A proline at the start of a helix is the landmark of this site on the target, a BAR domain-containing protein from Protostomia. Nearby lies a largely hydrophobic helical surface edged with acidic residues, and a 68-residue minibinder is modelled across both patches. All structures and binding effects described here, however plausible, are computed and have not been measured.

Target sequence: MVLQTLEFSECIIDSPYFRQKLHGHEKELEKTSKWIKGLIGECKDILSAAKSLSKAQRTFSNTLMKFKFECIGSERTDDEKVIADSMEQFGKLISTIEDARDIMLNQADEQIIRPLETFRKEQIGQAKNGKKVFDKHTAKFCQSLEKYLNLKTKAGDAILQEADAAVEMERIQFCRASMEYVVLLQEVQERKKFEFVETLLTFLYSWLTFFHVGHDVYKDFKPYTTELQQCLQKCRGNFDSTKHETETLMKKMLEVRGTVIGHASTACFC

Starting binder: MIKEVRKIIRILRRAAYKVQLNYLRNEPDFSEEESEFIDIALEFLEAALEILEQIEIDLEEEERREKK

Co-folded model of the target and the binder:
């Protein structure tokens, strides 16, 4: 939405109506400054959280790559070797994704934080400096008016003409400062329209690039996960079969031992 | 003729200057009602000055023709 325009003709008269509109623009400038400060803070919070997540994922990756099945099983079976290799492959996958995340996080300061800080410091700062210059010329113009009004209307024509010229010179400087300030105020609002959207779009594309890399990394890993899933199913099936056979054998061994003991007891009934 | 018009212009211009000086020095202290009265006063004085300045121009041009 376009803000109501401050017209240069209004600067010439400098009426209560003009000043009311000017104060409205000044209030909006402060709202813009606070909004940018808040946005910078929220962006920094997002980056900090993402860095903490990355640190945790790298720790998990390192733990996976250091884990050894030597403590719980044999490395001599082909299936156990594939499973042991999977821990290293999972760790490498996570590390690769986090390398990509680091690139995105390292670029964020230049892509969103600095442009927002620069806009706040330079554009809003220029408008605030324009206010100081305008206030200085307002005071000078008021002094010129007071000096003129202290002259008596009966003074000589040459004196009155000189006084008329002096006031007009100060009025021109005052109007110029007013117009320059109005330009600065409206420039902030116009630049806000596209510079914020351009900044956010650049940052969005950085996130999209990271997700695209993540997708490609997982896509390349998918055939391995399919093979690993099949290997795990085979291992589980073999385990279940061996467990069943072991339970059956144990029952048979207990029955044979009981039968042998029973037959021996019967034979020894004497 | 022209002299009297110029005299009136100076009187009205001084009045406009008084209104403007008072507003610029005391602007934060004015109520909304007072600001409306000041706004009306400035508009009235400016309009009157524009009319009188045009009359001055017309009289200067008439005086120039009569001397030729």
């Amino acid at each position: 939405m376009v803000l109501q325009t401050l017209e240069f003709s209004e600067c010439i008269i400098d009426s209560p109506y003009f000043r009311q509109k000017l104060h409205g623009h000044e209030k909006e400038l402060e709202k813009t400054s606070k909004w940018i400060k808040g946005l910078i803070g929220e962006c920094k919070d997002i980056l900090s959280a993402a860095k903490s997540l990355s640190k945790a994922q790298r720790t998990f990756s390192n733990t996976l790559m250091k884990f050894k099945f030597e403590c719980i099983g044999s490395e001599r079976t082909d299936d156990e070797k594939v499973i042991a290799d999977s821990m290293e492959q999972f760790g490498k996958l996570i590390s690769t994704i986090e390398d990509a995340r680091d690139i995105m996080l390292n670029q964020a300061d230049e892509q969103i934080i600095r442009p927002l800080e620069t806009f706040r410091k330079e554009q809003i700062g220029q408008a605030k400096n324009g206010k100081k210059v305008f206030d200085k010329h307002t005071a000078k113009f008021c002094q010129s008016l007071e000096k003129y009004l202290n002259l008596k209307t009966k003074a000589g024509d040459a004196i009155l003409q000189e006084a008329d010229a002096a006031v007009e010179m100060e009025r021109i400087q005052f109007c110029r400062a007013s117009m320059e300030y109005v330009v600065l105020l409206q420039e902030v609002q116009e630049r806000k329209k596209f510079e914020f959207v351009e900044t956010l779009l650049t940052f969005l594309y950085s996130w999209l690039t990271f997700f695209h890399v993540g997708h490609d990394v997982y896509k390349d890993f998918k055939p391995y996960t399919t093979e690993l899933q099949q290997c795990l199913q085979k291992c589980r099936g073999n385990f279940d079969s061996t467990k069943h056979e072991t339970e059956t054998l144990m029952k048979k061994m207990l029955e044979v031992r009981g039968t042998v003991i029973g037959h021996a007891s019967t034979a020894c009934f004497c | 003729m022209i002299k009297e018009v110029r005299k009136i212009i100076r009187i009205l211009r001084r009045a406009a200057y008084k209104v403007q000086l008072n507003y610029l020095r005391n602007e934060p202290d004015f109520s909304e009602e007072e600001s409306e009265f000041i706004d009306i006063a400035l508009e009235f004085l400016e309009a009157a000055l524009e009319i009188l300045e045009q009359i001055e121009i017309d009289l200067e041009e008439e005086e120039r023709r009569e001397k030729k």

The binder's first helix lays Tyr17, Leu21 and Leu24 along the target surface around Phe141, Leu145 and Leu149, while its Arg25 forms a salt bridge with target Glu146. Binder Tyr23 and the second helix's Ser35, Ile38 and Asp39 gather around that target proline, Pro16. Each mutant is compared with the parent sequence, meaning the best design so far.

With Glu27His, the modelled interface is essentially unchanged. The glutamate, on the first helix, only grazes target Arg19 and His23, and histidine just brushes Arg19, so little seems to be at stake here.

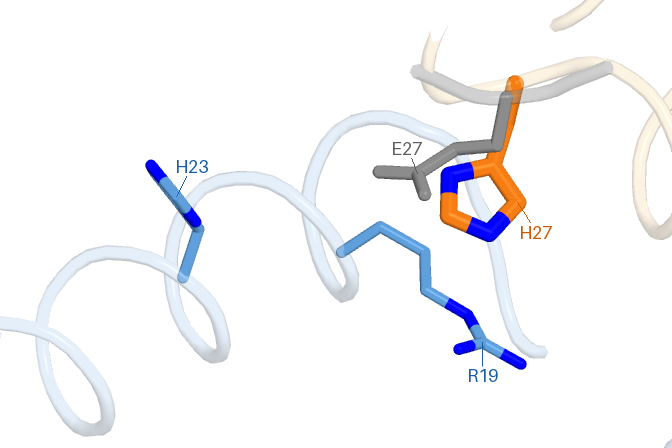
Glu27His, with the old side chain in gray, the new one in orange, and target Arg19 and His23 in blue. The close-ups each come from a single predicted structure, whose polar contacts are dashed; the text counts only contacts that most of the models share.

Leu24His is computed to be neutral. Histidine keeps the contact with target Cys142 and hydrogen bonds to Asp14, but gives up leucine's packing against Phe141. The polar gain may simply offset the hydrophobic loss.

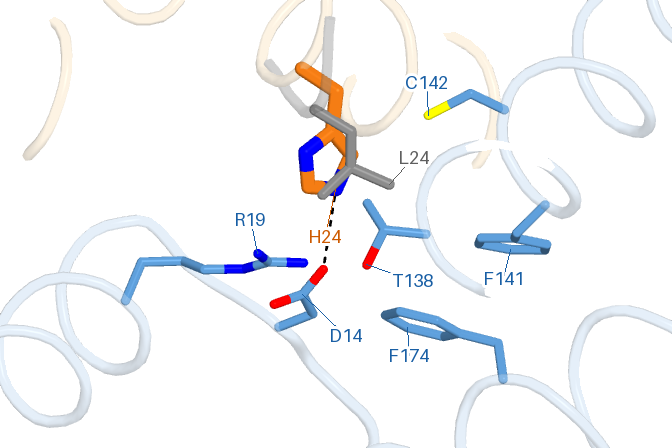
Leu24His among target Asp14, Phe141 and Cys142.

The double mutant Tyr23Phe and Ser35Tyr is predicted to bind about as well as the parent sequence. Phenylalanine stays against target Pro16 and Arg19 but leaves Ser15, and the bulky new tyrosine finds only Pro16, which serine already reaches.

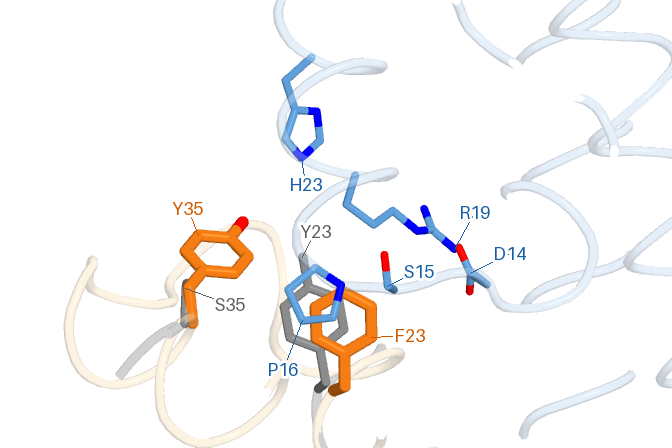
Tyr23Phe and Ser35Tyr beside target Ser15, Pro16 and Arg19.

Asn22Tyr makes no real difference to the modelled interface. Although this position is on the first helix, neither side chain keeps in contact with the target.

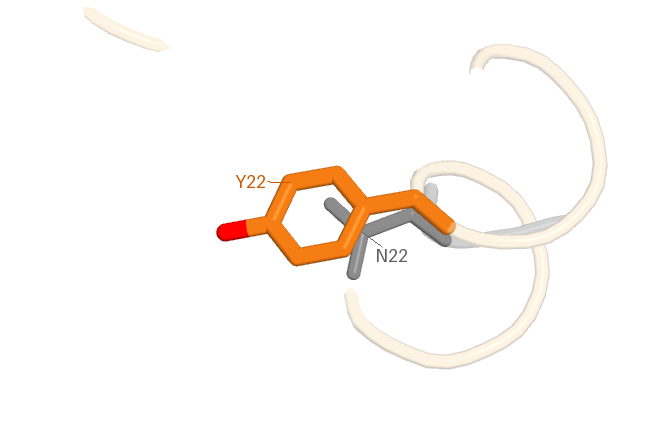
Asn22Tyr, with no target residue near enough to draw.

Leu42Pro, on the second helix, is computed to be unfavorable. Leucine only skims target Ser15 and Pro16, whereas proline meets Ile13, but binder Tyr23 loses target Arg19 and binder Asp39 loses target Pro16. Proline lacks the backbone NH that helical hydrogen bonding needs, so it probably distorts the helix.

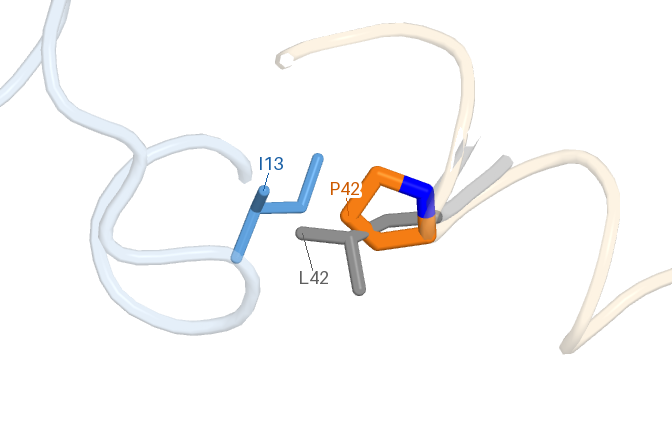
Leu42Pro near target Ile13, with the old binder overlaid on the new pose.

At the same position, Leu42Tyr leaves predicted binding about level. The tyrosine and binder Gln20 both gain hydrogen bonds to target Arg171, while binder Tyr23 slips off target Ser15. New hydrogen bonds often yield little because they replace bonds to water, which may apply here.

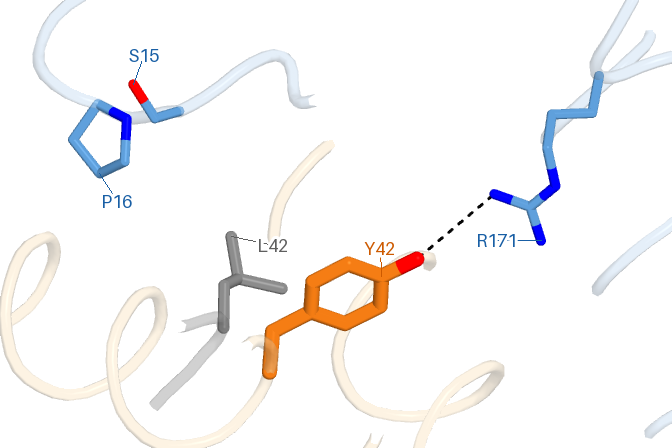
Leu42Tyr with target Ser15, Pro16 and Arg171.

When Ile38Ala and Asp39Glu are made together, the modelled interface improves, and both enter the parent sequence. Alanine gives up most of isoleucine's contact with target Pro16. Glutamate, one methylene longer than aspartate, retains target Ser15 and Pro16 and also reaches target Tyr17, resting against it and hydrogen bonding to its backbone. That reach is a plausible explanation, though the two mutations are not tested separately.

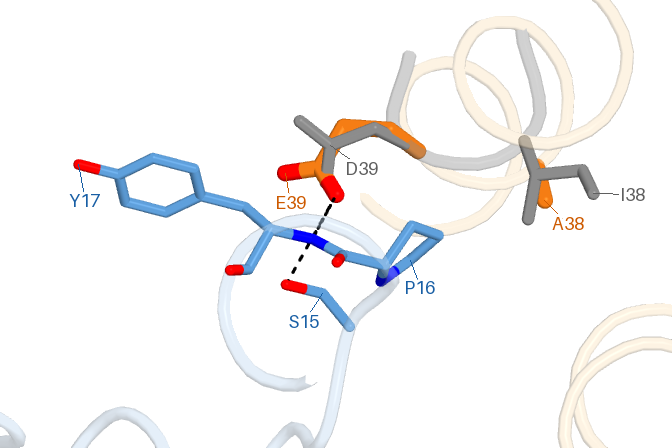
Ile38Ala and Asp39Glu next to target Ser15, Pro16 and Tyr17.

Arg14Tyr with Lys18Asn, on the first helix, is computed to be neutral. Both positions still lean on target Leu149, but the arginine's hydrogen bonds to the target backbone at Leu149 and Leu151 disappear, along with its Thr153 contact. Those interactions appear dispensable in this combination.

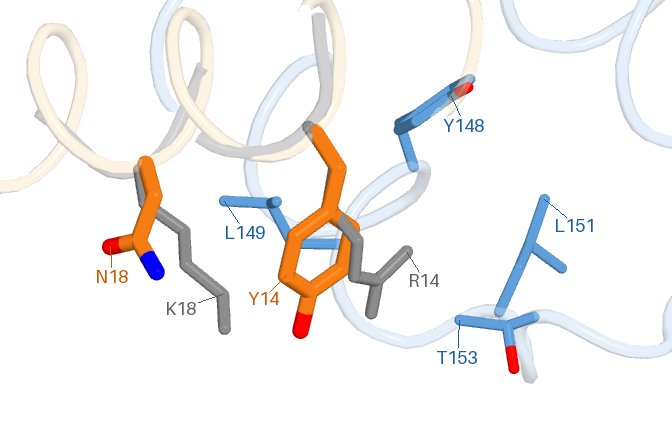
Arg14Tyr and Lys18Asn facing target Leu149, Leu151 and Thr153.

The mutant carrying Arg25Thr and Glu39Ile is predicted to bind worse. Threonine still touches target Cys142 but cannot form the salt bridge to Glu146. Isoleucine covers target Pro16 and Tyr17 but cannot hydrogen bond to Ser15 or the Tyr17 backbone. Since the packing survives, lost polar interactions at either position are the likely cost.

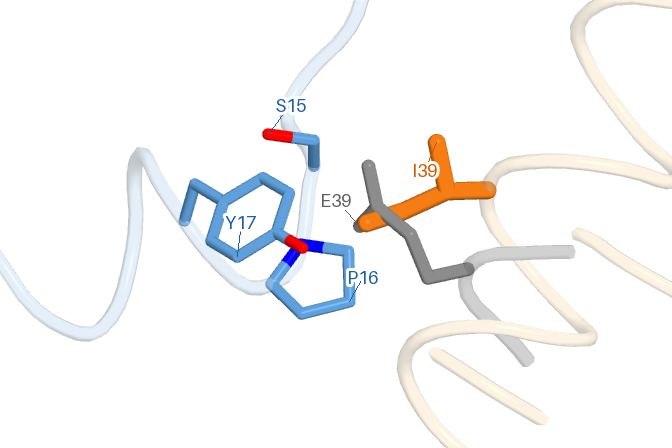
Glu39Ile against target Ser15, Pro16 and Tyr17.

After Arg13Leu, the modelled interface holds steady. This first-helix arginine forms a salt bridge with target Asp164, and leucine makes no lasting contact. The bridge may be redundant, since binder Arg10 also pairs with that aspartate.

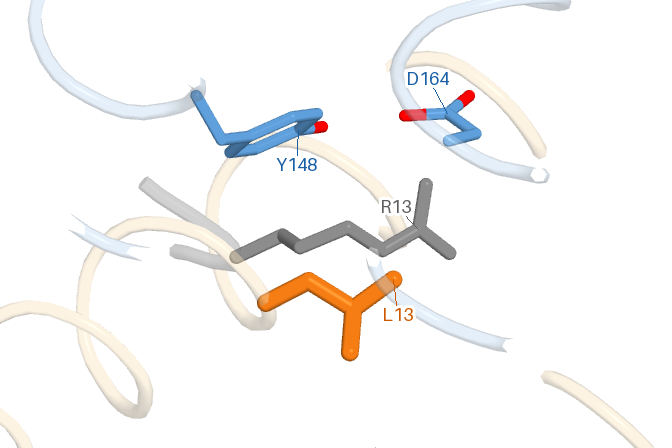
Arg13Leu near target Tyr148 and Asp164.

Tyr23Phe on its own is computed to be favorable and joins the parent sequence. Both rings sit against target Ser15, Pro16 and Arg19, and binder Ser35 now touches Pro16 too, so the contacts explain little. Removing the hydroxyl may make the ring easier to bury. The earlier neutral result could reflect either the accompanying Ser35Tyr or the different residues then at binder positions 38 and 39.

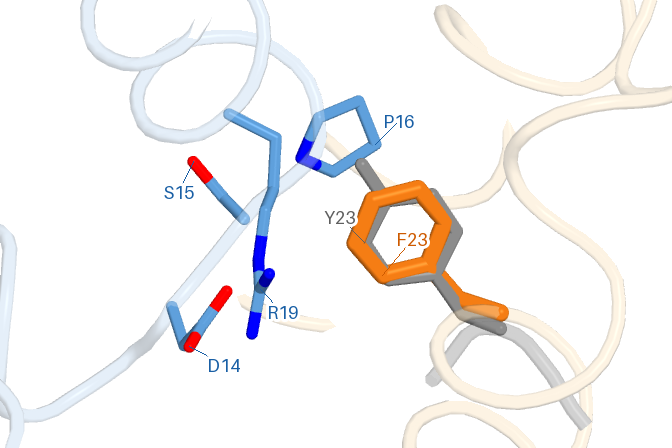
Tyr23Phe alongside target Ser15, Pro16 and Arg19.

With Arg10Gln and Arg25Gln, the modelled interface deteriorates. Binder position 10 loses its salt bridge to target Asp164 and most of its hold on Leu160, while position 25 trades its salt bridge with target Glu146 for a hydrogen bond. These acidic residues seem to prefer positive partners, although either mutation could be responsible.

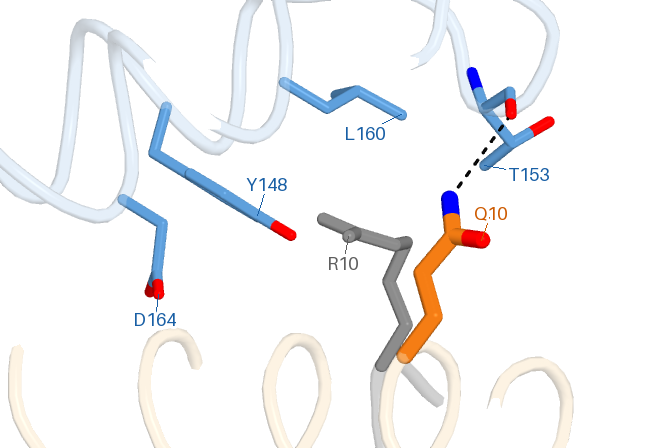
Arg10Gln with target Tyr148, Thr153, Leu160 and Asp164.

Combining Gln20Lys and Leu24Tyr produces no clear change in predicted binding. Tyrosine keeps leucine's contacts with target Phe141 and Cys142, adds Leu145 and hydrogen bonds to Asp14. Lysine bonds to the target backbone at Ile12 and Ile13, abandoning glutamine's contacts with Leu145 and the Asp14 backbone. Gains and losses may cancel.

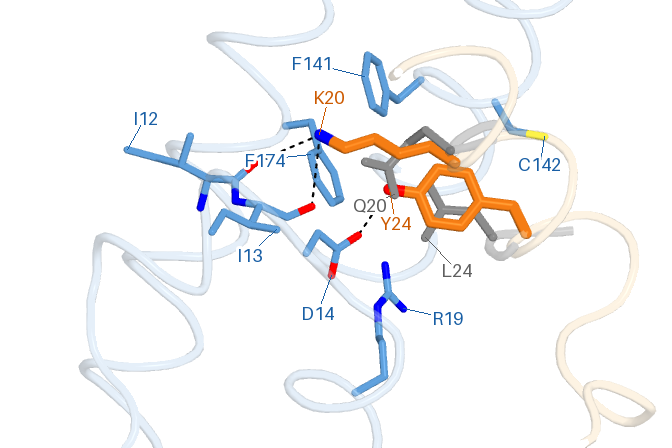
Gln20Lys and Leu24Tyr among target Ile12, Ile13, Asp14, Phe141 and Cys142.

Leu24Tyr paired with Glu43His is predicted to bind better, and this mutant becomes the parent sequence. Tyrosine hydrogen bonds to target Asp14, as histidine does at that position, while also nestling against Thr138, Phe141, Cys142 and Leu145. On the second helix, His43 reaches target Ile13, where glutamate has no stable contact. Tyrosine's ring and hydroxyl look well matched to this partly polar pocket, but neither mutation is tested alone, so the credit belongs to the pair.

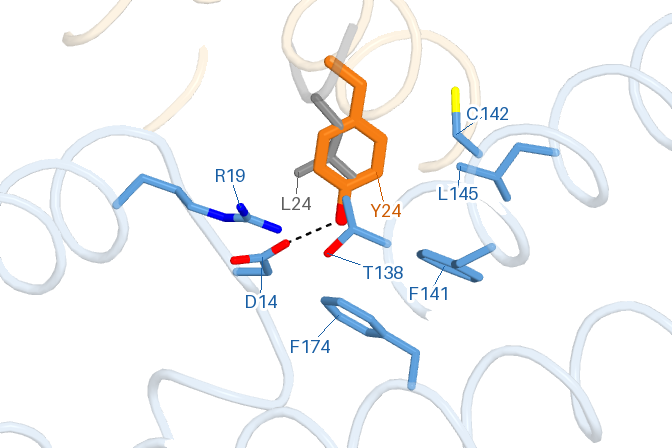
Leu24Tyr surrounded by target Asp14, Thr138, Phe141, Cys142 and Leu145.

Tyr17Glu plus His43Ser is computed to be strongly unfavorable. Binder Tyr17 lies across target Leu145, Tyr148, Leu149 and Val167. Glutamate loses Val167 and puts a charge against the other three, probably at a cost that its new salt bridge to target Arg171 cannot repay. Serine also drops the contact with target Ile13, which may contribute.

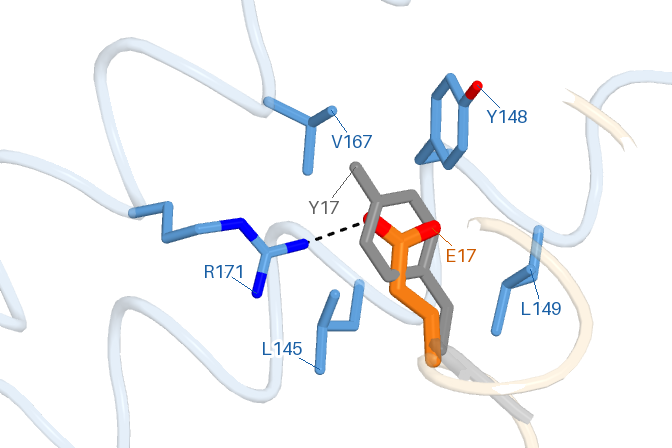
Tyr17Glu amid target Leu145, Tyr148, Leu149, Val167 and Arg171.

Ser35Ala and Glu46His together leave the modelled interface much as it is. These second-helix positions keep their respective target partners, Pro16 and Ile13, suggesting that neither contact demands a particular chemistry.

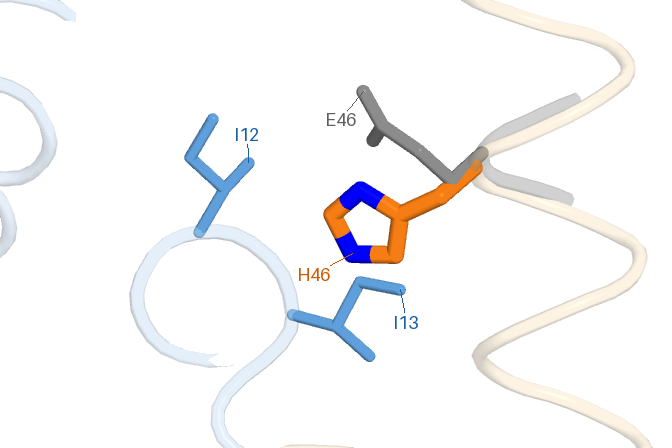
Glu46His beside target Ile12 and Ile13.

The Leu21Pro mutant is predicted to bind far worse. Leucine's contact with target Glu146 vanishes, binder Gln20 loses target Asp14 and Leu145, and binder Phe23 loses target Arg19. Binder Arg13 also ends up near the like-charged target Arg171. Such scattered changes suggest that proline disrupts the main binding helix.

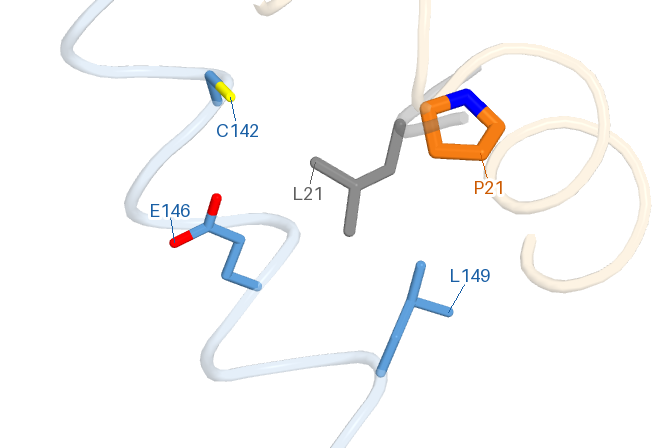
Leu21Pro opposite target Cys142, Glu146 and Leu149.

With Phe23Arg and Tyr24Ser, the modelled interface deteriorates sharply. Serine is too short to fill tyrosine's pocket and loses the hydrogen bond to target Asp14. Arginine stays on target Pro16 and bonds to the Ile13 backbone, but no longer lies against Arg19, which carries the same charge. Removing two aromatic rings is the likely cause, though their shares cannot be separated.

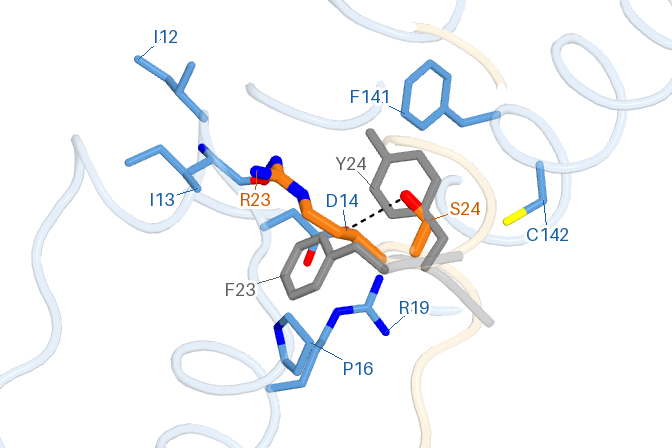
Phe23Arg and Tyr24Ser near target Ile13, Asp14, Pro16, Arg19 and Phe141, with the old binder overlaid on the new pose.

The best design overall carries Tyr23Phe, Leu24Tyr, Ile38Ala, Asp39Glu and Glu43His. It is predicted to bind far better than the starting binder, and its interface is modelled with confidence.

Final binder: MIKEVRKIIRILRRAAYKVQLNFYRNEPDFSEEESEFAEIALHFLEAALEILEQIEIDLEEEERREKK

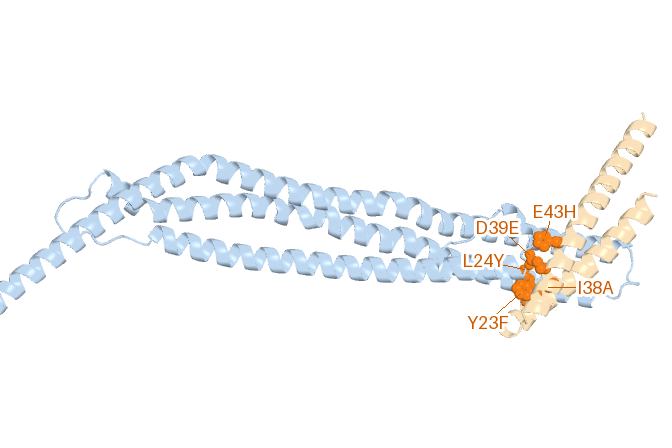
The whole final complex, with the target in pale blue, the binder in pale orange and side chains that differ from the start as orange spheres.

For this target, the predictions favor a binder whose first helix presents three aromatic side chains: Tyr17 for the hydrophobic patch around target Leu145 and Leu149, Phe23 for target Pro16 and Arg19, and Tyr24 to span target Phe141 and Asp14. Of the mutations kept, only Tyr23Phe has a predicted benefit shown in isolation. Positive charges flank this core, with binder Arg10 facing target Asp164 and binder Arg25 facing target Glu146. On the second helix, the favored arrangement has a small Ala38 beside Glu39, which hydrogen bonds to target Ser15 and the target Tyr17 backbone, and places His43 against target Ile13.

The predictions disfavor proline at binder positions 21 and 42, as well as combinations that replace the core aromatics with charged or small polar residues or that strip the flanking salt bridges and the Glu39 hydrogen bonds. Binder positions 13, 14, 18, 22, 27, 35 and 46 tolerate the substitutions tried, so they look like the safest places to vary.